# Mutating a minibinder against a MoaD/ThiS family protein

The target is a MoaD/ThiS family protein from Actinomycetota, and the sequence used here may be one domain of it.

Target sequence: MKVKLRNPDRLLEISGPRTVTALLNQLEVVSEGVLVIRDATLLTRDERLGPDDEIEIRPVLSGGSHPAGDGR

Starting design, a 76-residue minibinder: GPINVRFRMDGLRILAALDDKGVLQILIEDENGDYSYARLEYKDGKAKILFVTENIDEKTLNKVIDRVVKEIKKLQ

Structure prediction before any mutation:
């Protein structure tokens, strides 16, 4: 699958992950800090991925973390 | 599976996804590609904000949420 990331902008070719969660784990991306998009559609974390999918990952956190409740 | 909603309003492009657990995600994108995000709890045709990025005014956000809820109801 092709994966577009931001900051820096880059395009990756990835195989193996079958869900959004597995993809984010393989990329070592904090899942709460990003959106995942396929075909102008927001994907949920349990959504399945195919080998020919084109995925975009966008950040949604400004970088200000808070000590209590890191799971946002 | 998830309910997906897409539309444009007031120069904004709106993407929304509602999962089967009642988690509603909304992406709000302007003409320049700048965007805001909100996550809501959706229950009984009503949406409650759980998280919103700081870069969107409340009036615009509420208009978007109201329209998203209307579009979801059409698909149910």
């Amino acid at each position: 699958m092709k994966v577009k990331l931001r900051n820096p902008d880059r395009l990756l070719e990835i195989s193996g992950p079958r869900t959004v969660t597995a993809l984010l784990n393989q990329l070592e991306v904090v899942s709460e800090g990003v959106l995942v998009i396929r075909d102008a559609t927001l994907l949920t974390r349990d959504e399945r991925l195919g080998p020919d999918d084109e995925i975009e990952i966008r950040p949604v956190l400004s970088g200000g973390s808070h000590p209590a409740g890191d799971g946002r | 599976g998830p309910i997906n909603v897409r539309f444009r309003m007031d120069g904004l492009r709106i993407l929304a996804a509602l999962d089967d657990k009642g988690v509603l995600q909304i992406l709000i994108e302007d003409e320049n590609g700048d965007y805001s995000y909100a996550r809501l709890e959706y229950k009984d045709g009503k949406a409650k904000i759980l998280f919103v990025t700081e870069n969107i005014d409340e009036k615009t956000l509420n208009k978007v949420i109201d329209r998203v809820v209307k579009e979801i109801k059409k698909l149910q």

The minibinder lays its β-strands against a site that includes the target's hydrophobic L35, L42 and V60, its D39–T41 loop and its charged R58. All structures and outcomes here come from computation, with no laboratory measurement behind them.

Each mutant is built on the best design so far, called the template, and compared with it. Target residues are labelled as such; all others belong to the binder.

## R6→A and Q25→N

R6, on strand 1, hydrogen-bonds to the backbone of target D39 and rests against target A40. Q25, on strand 3, only grazes target L35 and L42–T44. With R6→A and Q25→N, binding holds steady, per the model, and the template stays.

A6 barely reaches target A40, N25 brushes target L42, and L27 picks up target R58. Neither original side chain seems essential at this stage, although losses and gains could be cancelling.

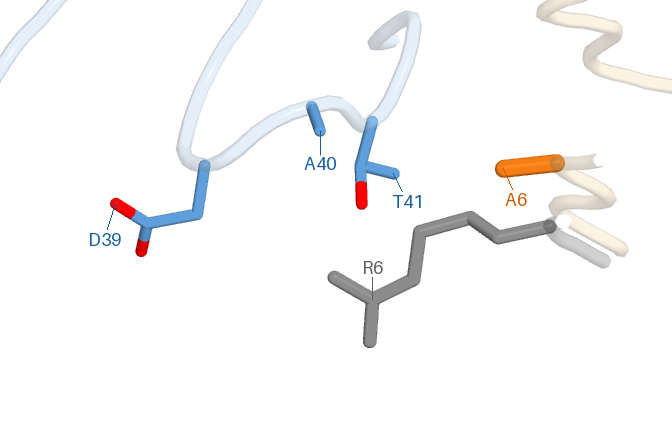
R6→A beside target D39, A40 and T41, with the old side chain gray, the new one orange and target residues blue. These views use one predicted model apiece and draw its polar contacts as dashes; the discussion ignores those that don't recur across predictions.

## Q25→T, Y35→H and F51→M

Y35, on strand 4, lies against target R58 and P59 and hydrogen-bonds to the latter's backbone. Q25 touches the target lightly, as does F51 of strand 5, at target V60 and L61. Introduce Q25→T, Y35→H and F51→M, and you get a steep decline in predicted binding.

The model cannot place this mutant with confidence. Histidine is shorter than tyrosine and may miss the backbone bond, but the other mutations could share the blame.

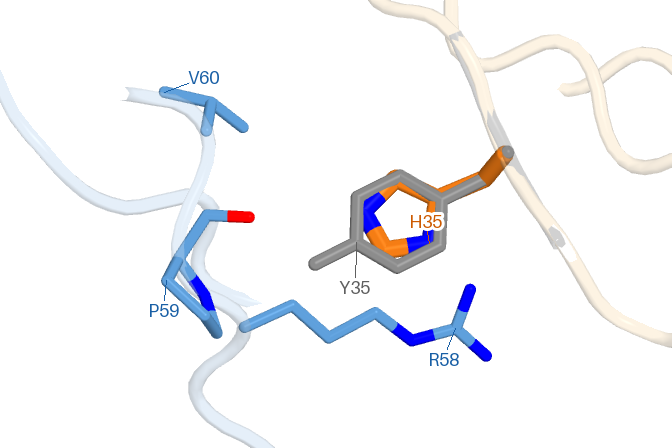
Y35→H near target R58, P59 and V60, with the mutant laid onto the template's pose.

## Y35→E and F51→M

Y35→E replaces the ring beside target R58 and P59 with an acid, while F51→M removes the ring grazing target V60 and L61. The thing to know about this pair is that it weakens the predicted interaction.

No reliable pose emerges. Glutamate could in principle pair with arginine, but it lacks tyrosine's flat packing surface. Since both Y35 mutants also carry M51, the two positions cannot be separated.

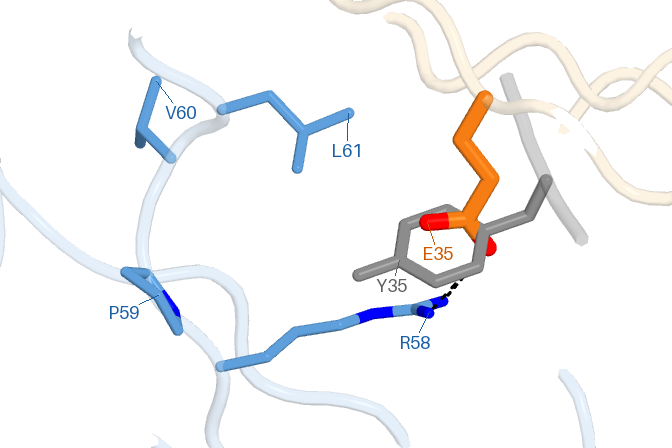
Y35→E near target R58, P59, V60 and L61.

## E29→A, L50→V and F51→N

E29, on strand 3, forms a salt bridge with target R58. L50 has no lasting target contact, and its neighbour F51 has only light ones. The mutant carrying E29→A, L50→V and F51→N is predicted to bind less tightly than the template.

Its placement is uncertain. Alanine cannot form the salt bridge and asparagine is a poor partner for greasy side chains, so either might contribute.

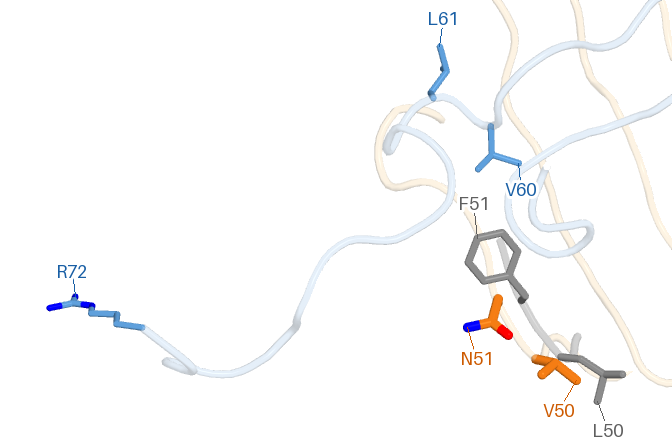
F51→N and L50→V with target V60, L61 and R72.

## R6→H, L15→E and D19→E

R6 meets target D39 and A40. On strand 2, L15 sits against target A40 and L42, and D19 skims target T44. With R6→H, L15→E and D19→E, binding drops, per the model.

The complex has no dependable pose. L15→E is a plausible culprit, because burying a charge against nonpolar residues usually costs energy.

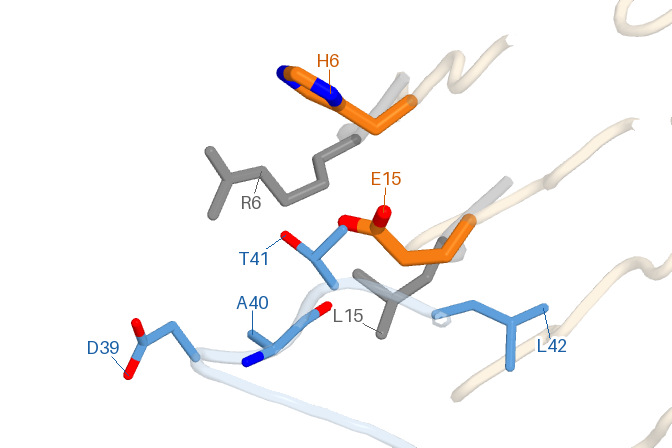
L15→E and R6→H near target D39, A40, T41 and L42.

## I26→Y, E29→P and Y37→I

I26 scarcely touches target L42, E29 pairs with target R58, and Y37 of strand 4 covers target L35 and V60. Introduce I26→Y, E29→P and Y37→I, and the result is a large decline in modelled binding.

The model finds no convincing arrangement. Proline removes both the acid and a backbone NH, which may disrupt the sheet, while isoleucine may cover less than Y37's ring.

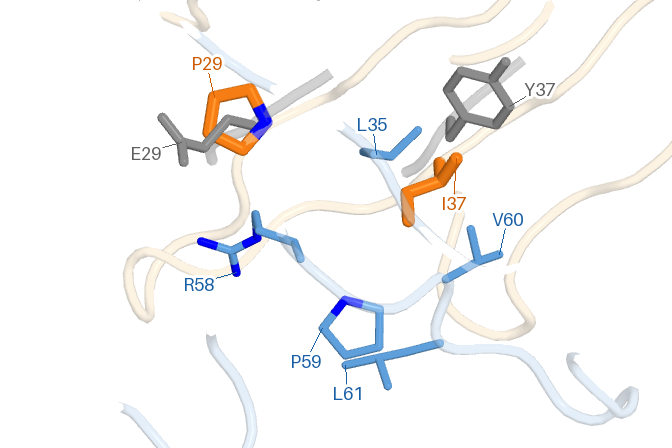
Y37→I and E29→P near target L35, R58, P59 and V60.

## L27→Y

L27, in the middle of strand 3, contacts target L35 and L42. The thing to know about L27→Y is that it strengthens the predicted interaction. This mutant becomes the template.

Y27 packs against target L35, I37 and R58, and hydrogen-bonds to that arginine. Tyrosine probably suits the spot because its ring covers hydrophobic surface while its hydroxyl can reach a polar partner.

The neighbours adjust too. Q25 now rests on target L42 and bonds to the backbone of target L43, and Y35 gains target L35. In exchange, L15 loses its packing with target L42, and Y35 its packing with target P59.

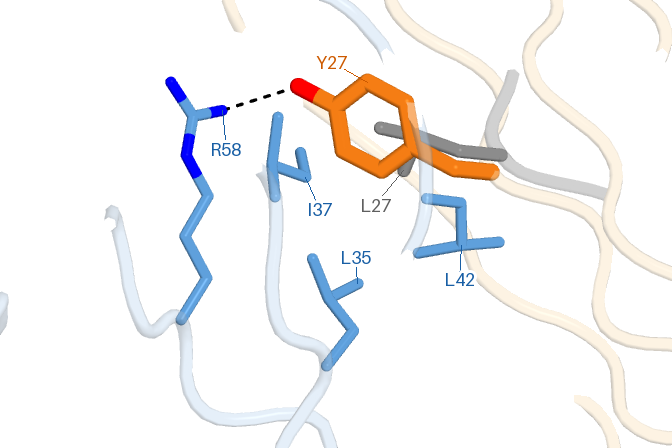
L27→Y among target L35, I37, L42 and R58.

## N4→K and V23→L

N4, on strand 1, leans on target T41, while V23, on strand 3, makes no lasting target contact. The mutant with N4→K and V23→L is predicted to bind far more tightly than the template, and both mutations carry forward.

K4 hydrogen-bonds to the backbone of target L42 and forms a salt bridge with target E47, while L15 gains target T41. Lysine's reach and positive charge offer the likeliest explanation. L23 still has no steady contact, though an indirect contribution cannot be excluded.

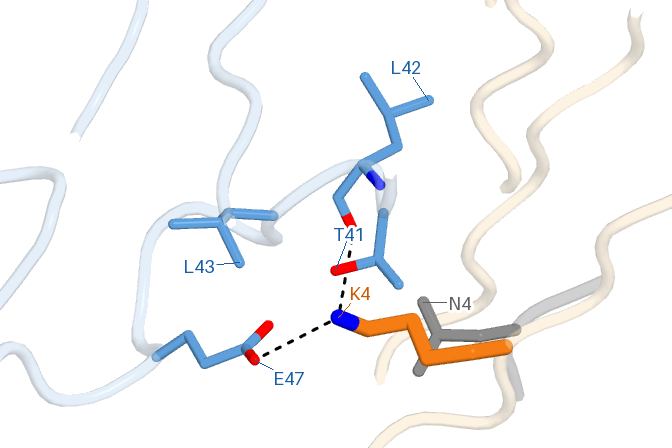
N4→K near target T41, L42, L43 and E47.

## K4→N, R6→K and Y27→L

In this template, K4 engages target L42 and E47, and R6 bonds to the backbone of target A40. Y27 contacts target L35, I37 and L42 and bonds to target R58. With K4→N, R6→K and Y27→L, binding drops sharply, per the model.

N4 falls back to touching target T41, K6 hydrogen-bonds to that same threonine, and L27 keeps only target L35. Q25's backbone bond and a salt bridge from K21 to target D46 disappear, and R13 ends up near the like-charged target R58. The two reversions probably matter most, though K6 is not tested separately.

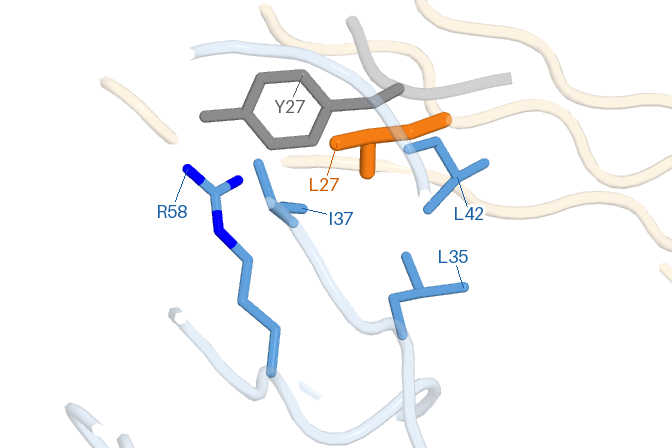
Y27→L among target L35, I37, L42 and R58.

## Q25→K

Q25 now lies on target L42 and hydrogen-bonds to the backbone of target L43. Introduce Q25→K and you get a large decline in predicted binding.

K25 merely brushes target S31 and L42. Also lost are K21's salt bridge, Y35's packing with target L35, and a bond from R39 to the backbone of target E32. Glutamine's neutral amide seems to fit here better than a charged amine. The earlier tolerance of asparagine came before Q25 had this bond, so a position's importance may depend on the template.

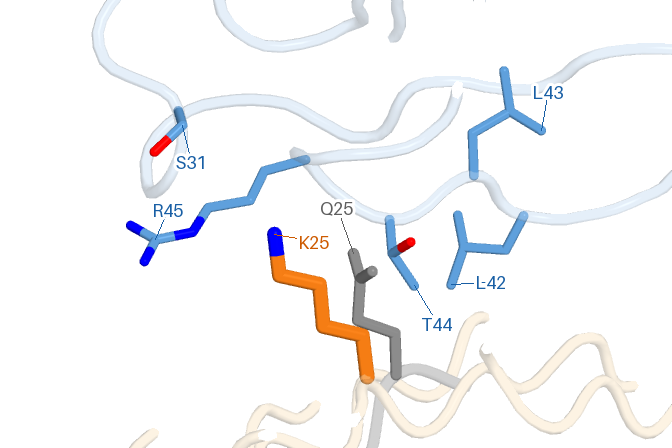
Q25→K near target S31, L42, L43 and T44.

## Y27→W

Y27 spans target L35, I37 and L42 while bonding to target R58. The thing to know about Y27→W is that it greatly weakens the modelled interaction.

The mutant cannot be positioned reliably. Tryptophan is bulkier and has no hydroxyl, so the earlier gain over leucine probably reflects tyrosine's particular shape and bonding rather than size alone.

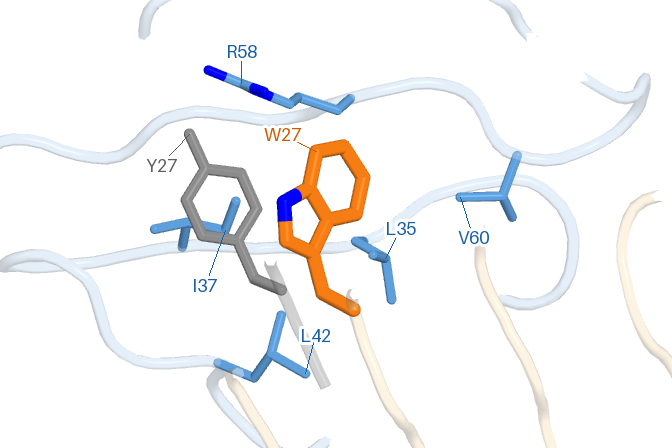
Y27→W near target L35, I37, L42 and R58.

## L15→V, D19→E and E54→F

L15 contacts target A40 and T41, and D19 rests on target T44. E54, in a loop, has no steady partner on the target. The mutant with L15→V, D19→E and E54→F is expected to bind far less tightly than the template.

There is no trustworthy pose to inspect. Valine may be too short to reach the target loop, or glutamate too long beside target T44; the role of F54 is unknown.

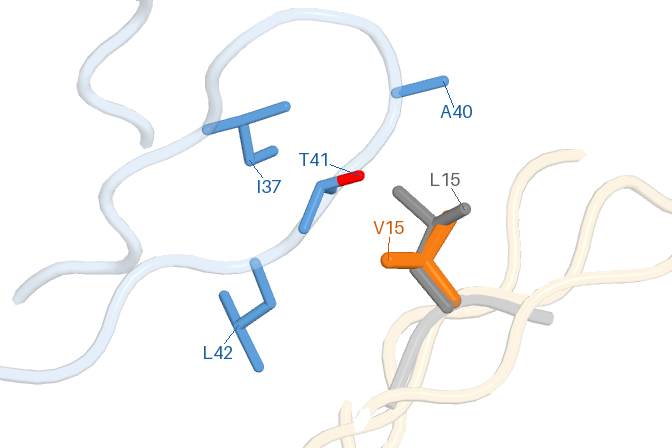
L15→V near target I37, A40, T41 and L42.

## E54→Y, V64→A and R67→K

Neither E54 nor the helix residues V64 and R67 make lasting contact with the target. With E54→Y, V64→A and R67→K, binding rises, per the model. All three enter the template.

Y54 packs against target L61, and their backbones hydrogen-bond. Nearby, T53 also meets target L61, while V52 forms a backbone-to-backbone bond with target G63 and contacts target H66. The ring may help settle the target's tail along the binder's edge. A64 and K67 remain away from the interface, which points to Y54 without proving it responsible.

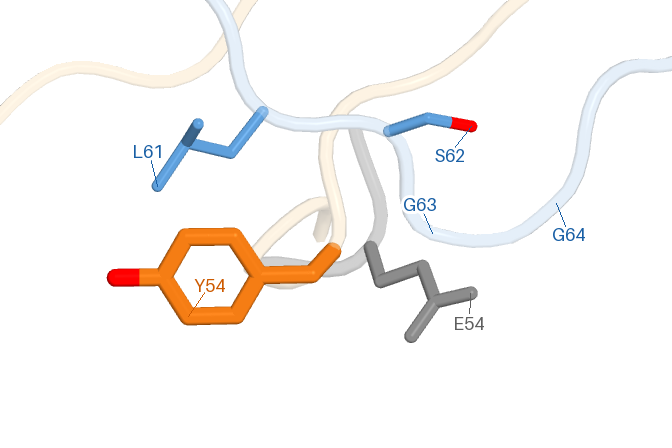
E54→Y beside target L61, S62, G63 and G64.

## L15→S, E29→D and R39→H

L15 now covers target A40, T41 and L42, and E29 pairs with target R58. R39, on strand 4, lies against target E32 and bonds to its backbone. Introduce L15→S, E29→D and R39→H, and what follows is a steep decline in computed binding.

The model gives no firm placement. All three side chains are shorter, so they may fall short of their partners, even where aspartate preserves the charge.

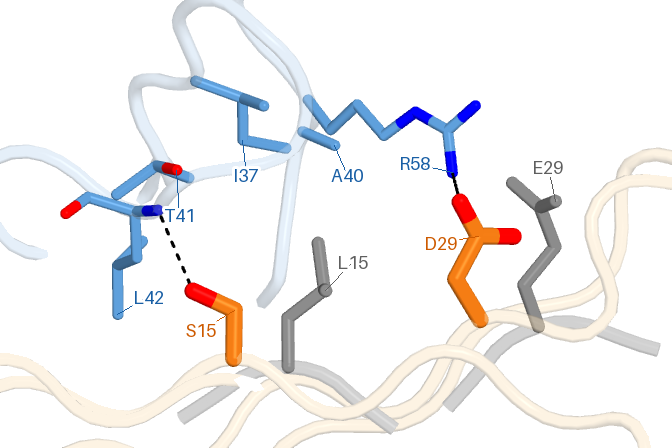
L15→S and E29→D with target A40, T41, L42 and R58.

## K4→R, R6→H and E29→L

K4 binds target L42 and E47, R6 bonds to the backbones of target D39 and A40, and E29 pairs with target R58. The thing to know about K4→R, R6→H and E29→L together is that they severely weaken the predicted interaction.

The pose is unresolved. Leucine cannot make a salt bridge, and histidine lacks arginine's reach. With those changes present, we cannot tell whether arginine could stand in for K4.

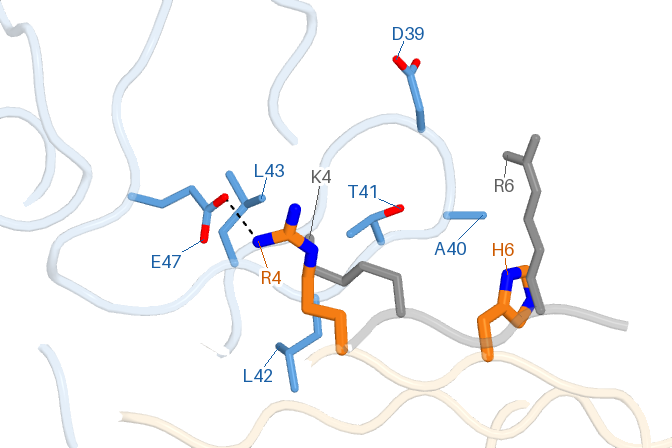
K4→R and R6→H near target D39, A40, L42 and E47.

## P2→A, E29→Q and F51→N

P2, near the binder's N-terminus, touches target E47. E29 holds its salt bridge to target R58, and F51 now packs against target V60 and S62. The mutant with P2→A, E29→Q and F51→N is predicted to bind much less tightly than the template.

No binding mode is well supported. Glutamine keeps E29's shape without its charge, and asparagine gives up F51's ring; either loss could matter.

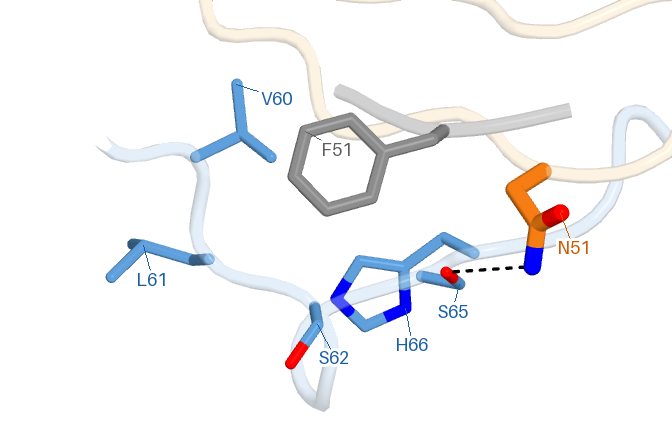
F51→N near target V60, L61, S62 and H66.

## K21→P and F51→E

K21, in a loop, forms a salt bridge with target D46, and F51 lies on target V60 and S62. With K21→P and F51→E, binding drops steeply, per the model.

P21 has no steady contact, E51 barely reaches target S62, and the binder shifts. New contacts appear, including L15 with target I37 and Y54 with the backbone of target P59. However, L15 loses target L42, Y35 loses target L35, and Q25 loses its backbone bond. Removing a charge pair and a hydrophobic contact together probably unsettles the wider interface.

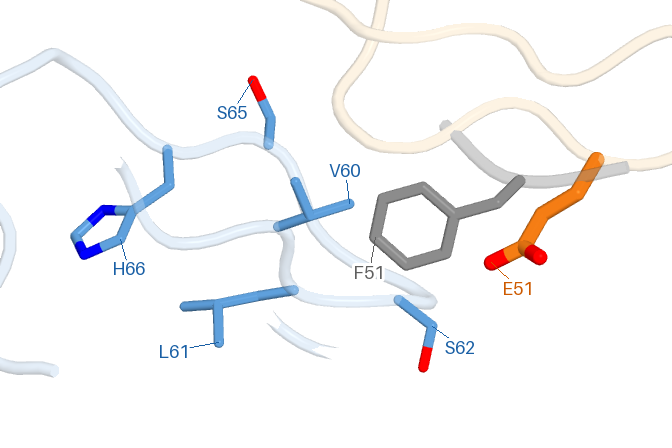
F51→E near target V60, L61, S62 and H66.

## K4→I, D19→L and V52→S

K4 engages target L42 and E47, D19 touches target T44, and V52 meets target G63 and H66. Introduce K4→I, D19→L and V52→S, and you get a large decline in predicted binding.

The model cannot settle on a pose. Isoleucine lacks the amine for K4's polar contacts. Serine could keep V52's backbone bond, but offers less packing surface and favors a strand less.

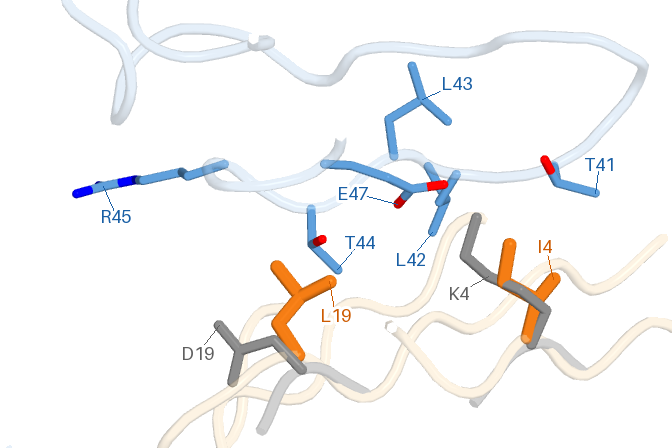
K4→I and D19→L near target L42, T44 and E47, with the mutant laid onto the template's pose.

## Y27→L, R39→K and I49→K

Y27 contacts target L35, I37, L42 and R58. R39 holds target E32, and I49, on strand 5, rests against target H66. The thing to know about Y27→L, R39→K and I49→K is that together they greatly weaken the modelled interaction.

L27 touches target L35, L42 and R58, but loses target I37 and the hydrogen bond. Neither new lysine finds a steady partner. The binder shifts, gaining some packing while Q25 again loses its backbone bond. This fits the preference for tyrosine at 27, though the lysines may add to the loss.

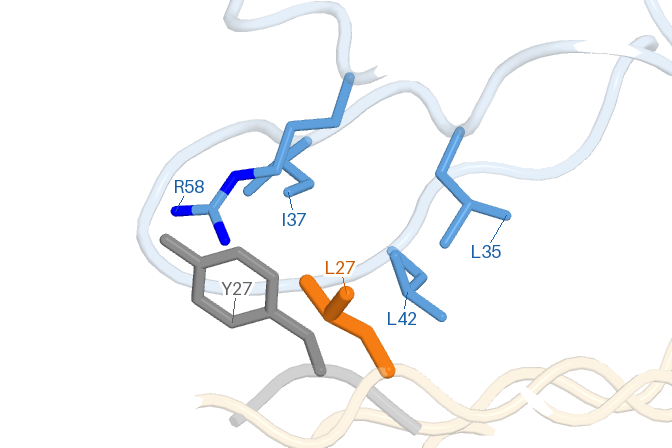
Y27→L with target L35, I37, L42 and R58.

## What the target wants from a binder

The best design carries N4→K, V23→L, L27→Y, E54→Y, V64→A and R67→K. It is predicted to bind far better than the starting design, with a confidently modelled interface.

Final design: GPIKVRFRMDGLRILAALDDKGLLQIYIEDENGDYSYARLEYKDGKAKILFVTYNIDEKTLNKAIDKVVKEIKKLQ

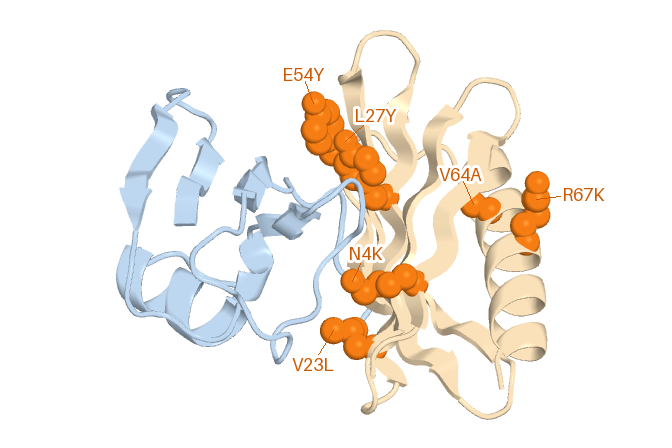
The whole final complex, with the target pale blue, the binder pale orange and side chains that differ from the start as orange spheres.

The predictions favor a hydrophobic centre edged with polar contacts. The clearest preferences come from single mutations. Tyrosine at 27, covering target L35, I37 and L42 and bonding to target R58, beats leucine and tryptophan. With that tyrosine present, glutamine at 25, bonded to the backbone of target L43, beats lysine.

Evidence from combined mutations is less direct. It favors lysines at 4 and 21, facing target E47 and D46, and glutamate at 29, facing target R58. Arginines at 6 and 39 reach the target's backbone. L15, Y35, Y37 and F51 supply packing, while V52 and Y54 extend the interface along the target's tail.

The predictions argue against breaking those salt bridges, putting small or charged residues in place of the packing side chains, and placing proline within a strand. They also caution against assuming that a similar side chain will do, since reach and hydrogen bonding appear to matter alongside size and charge.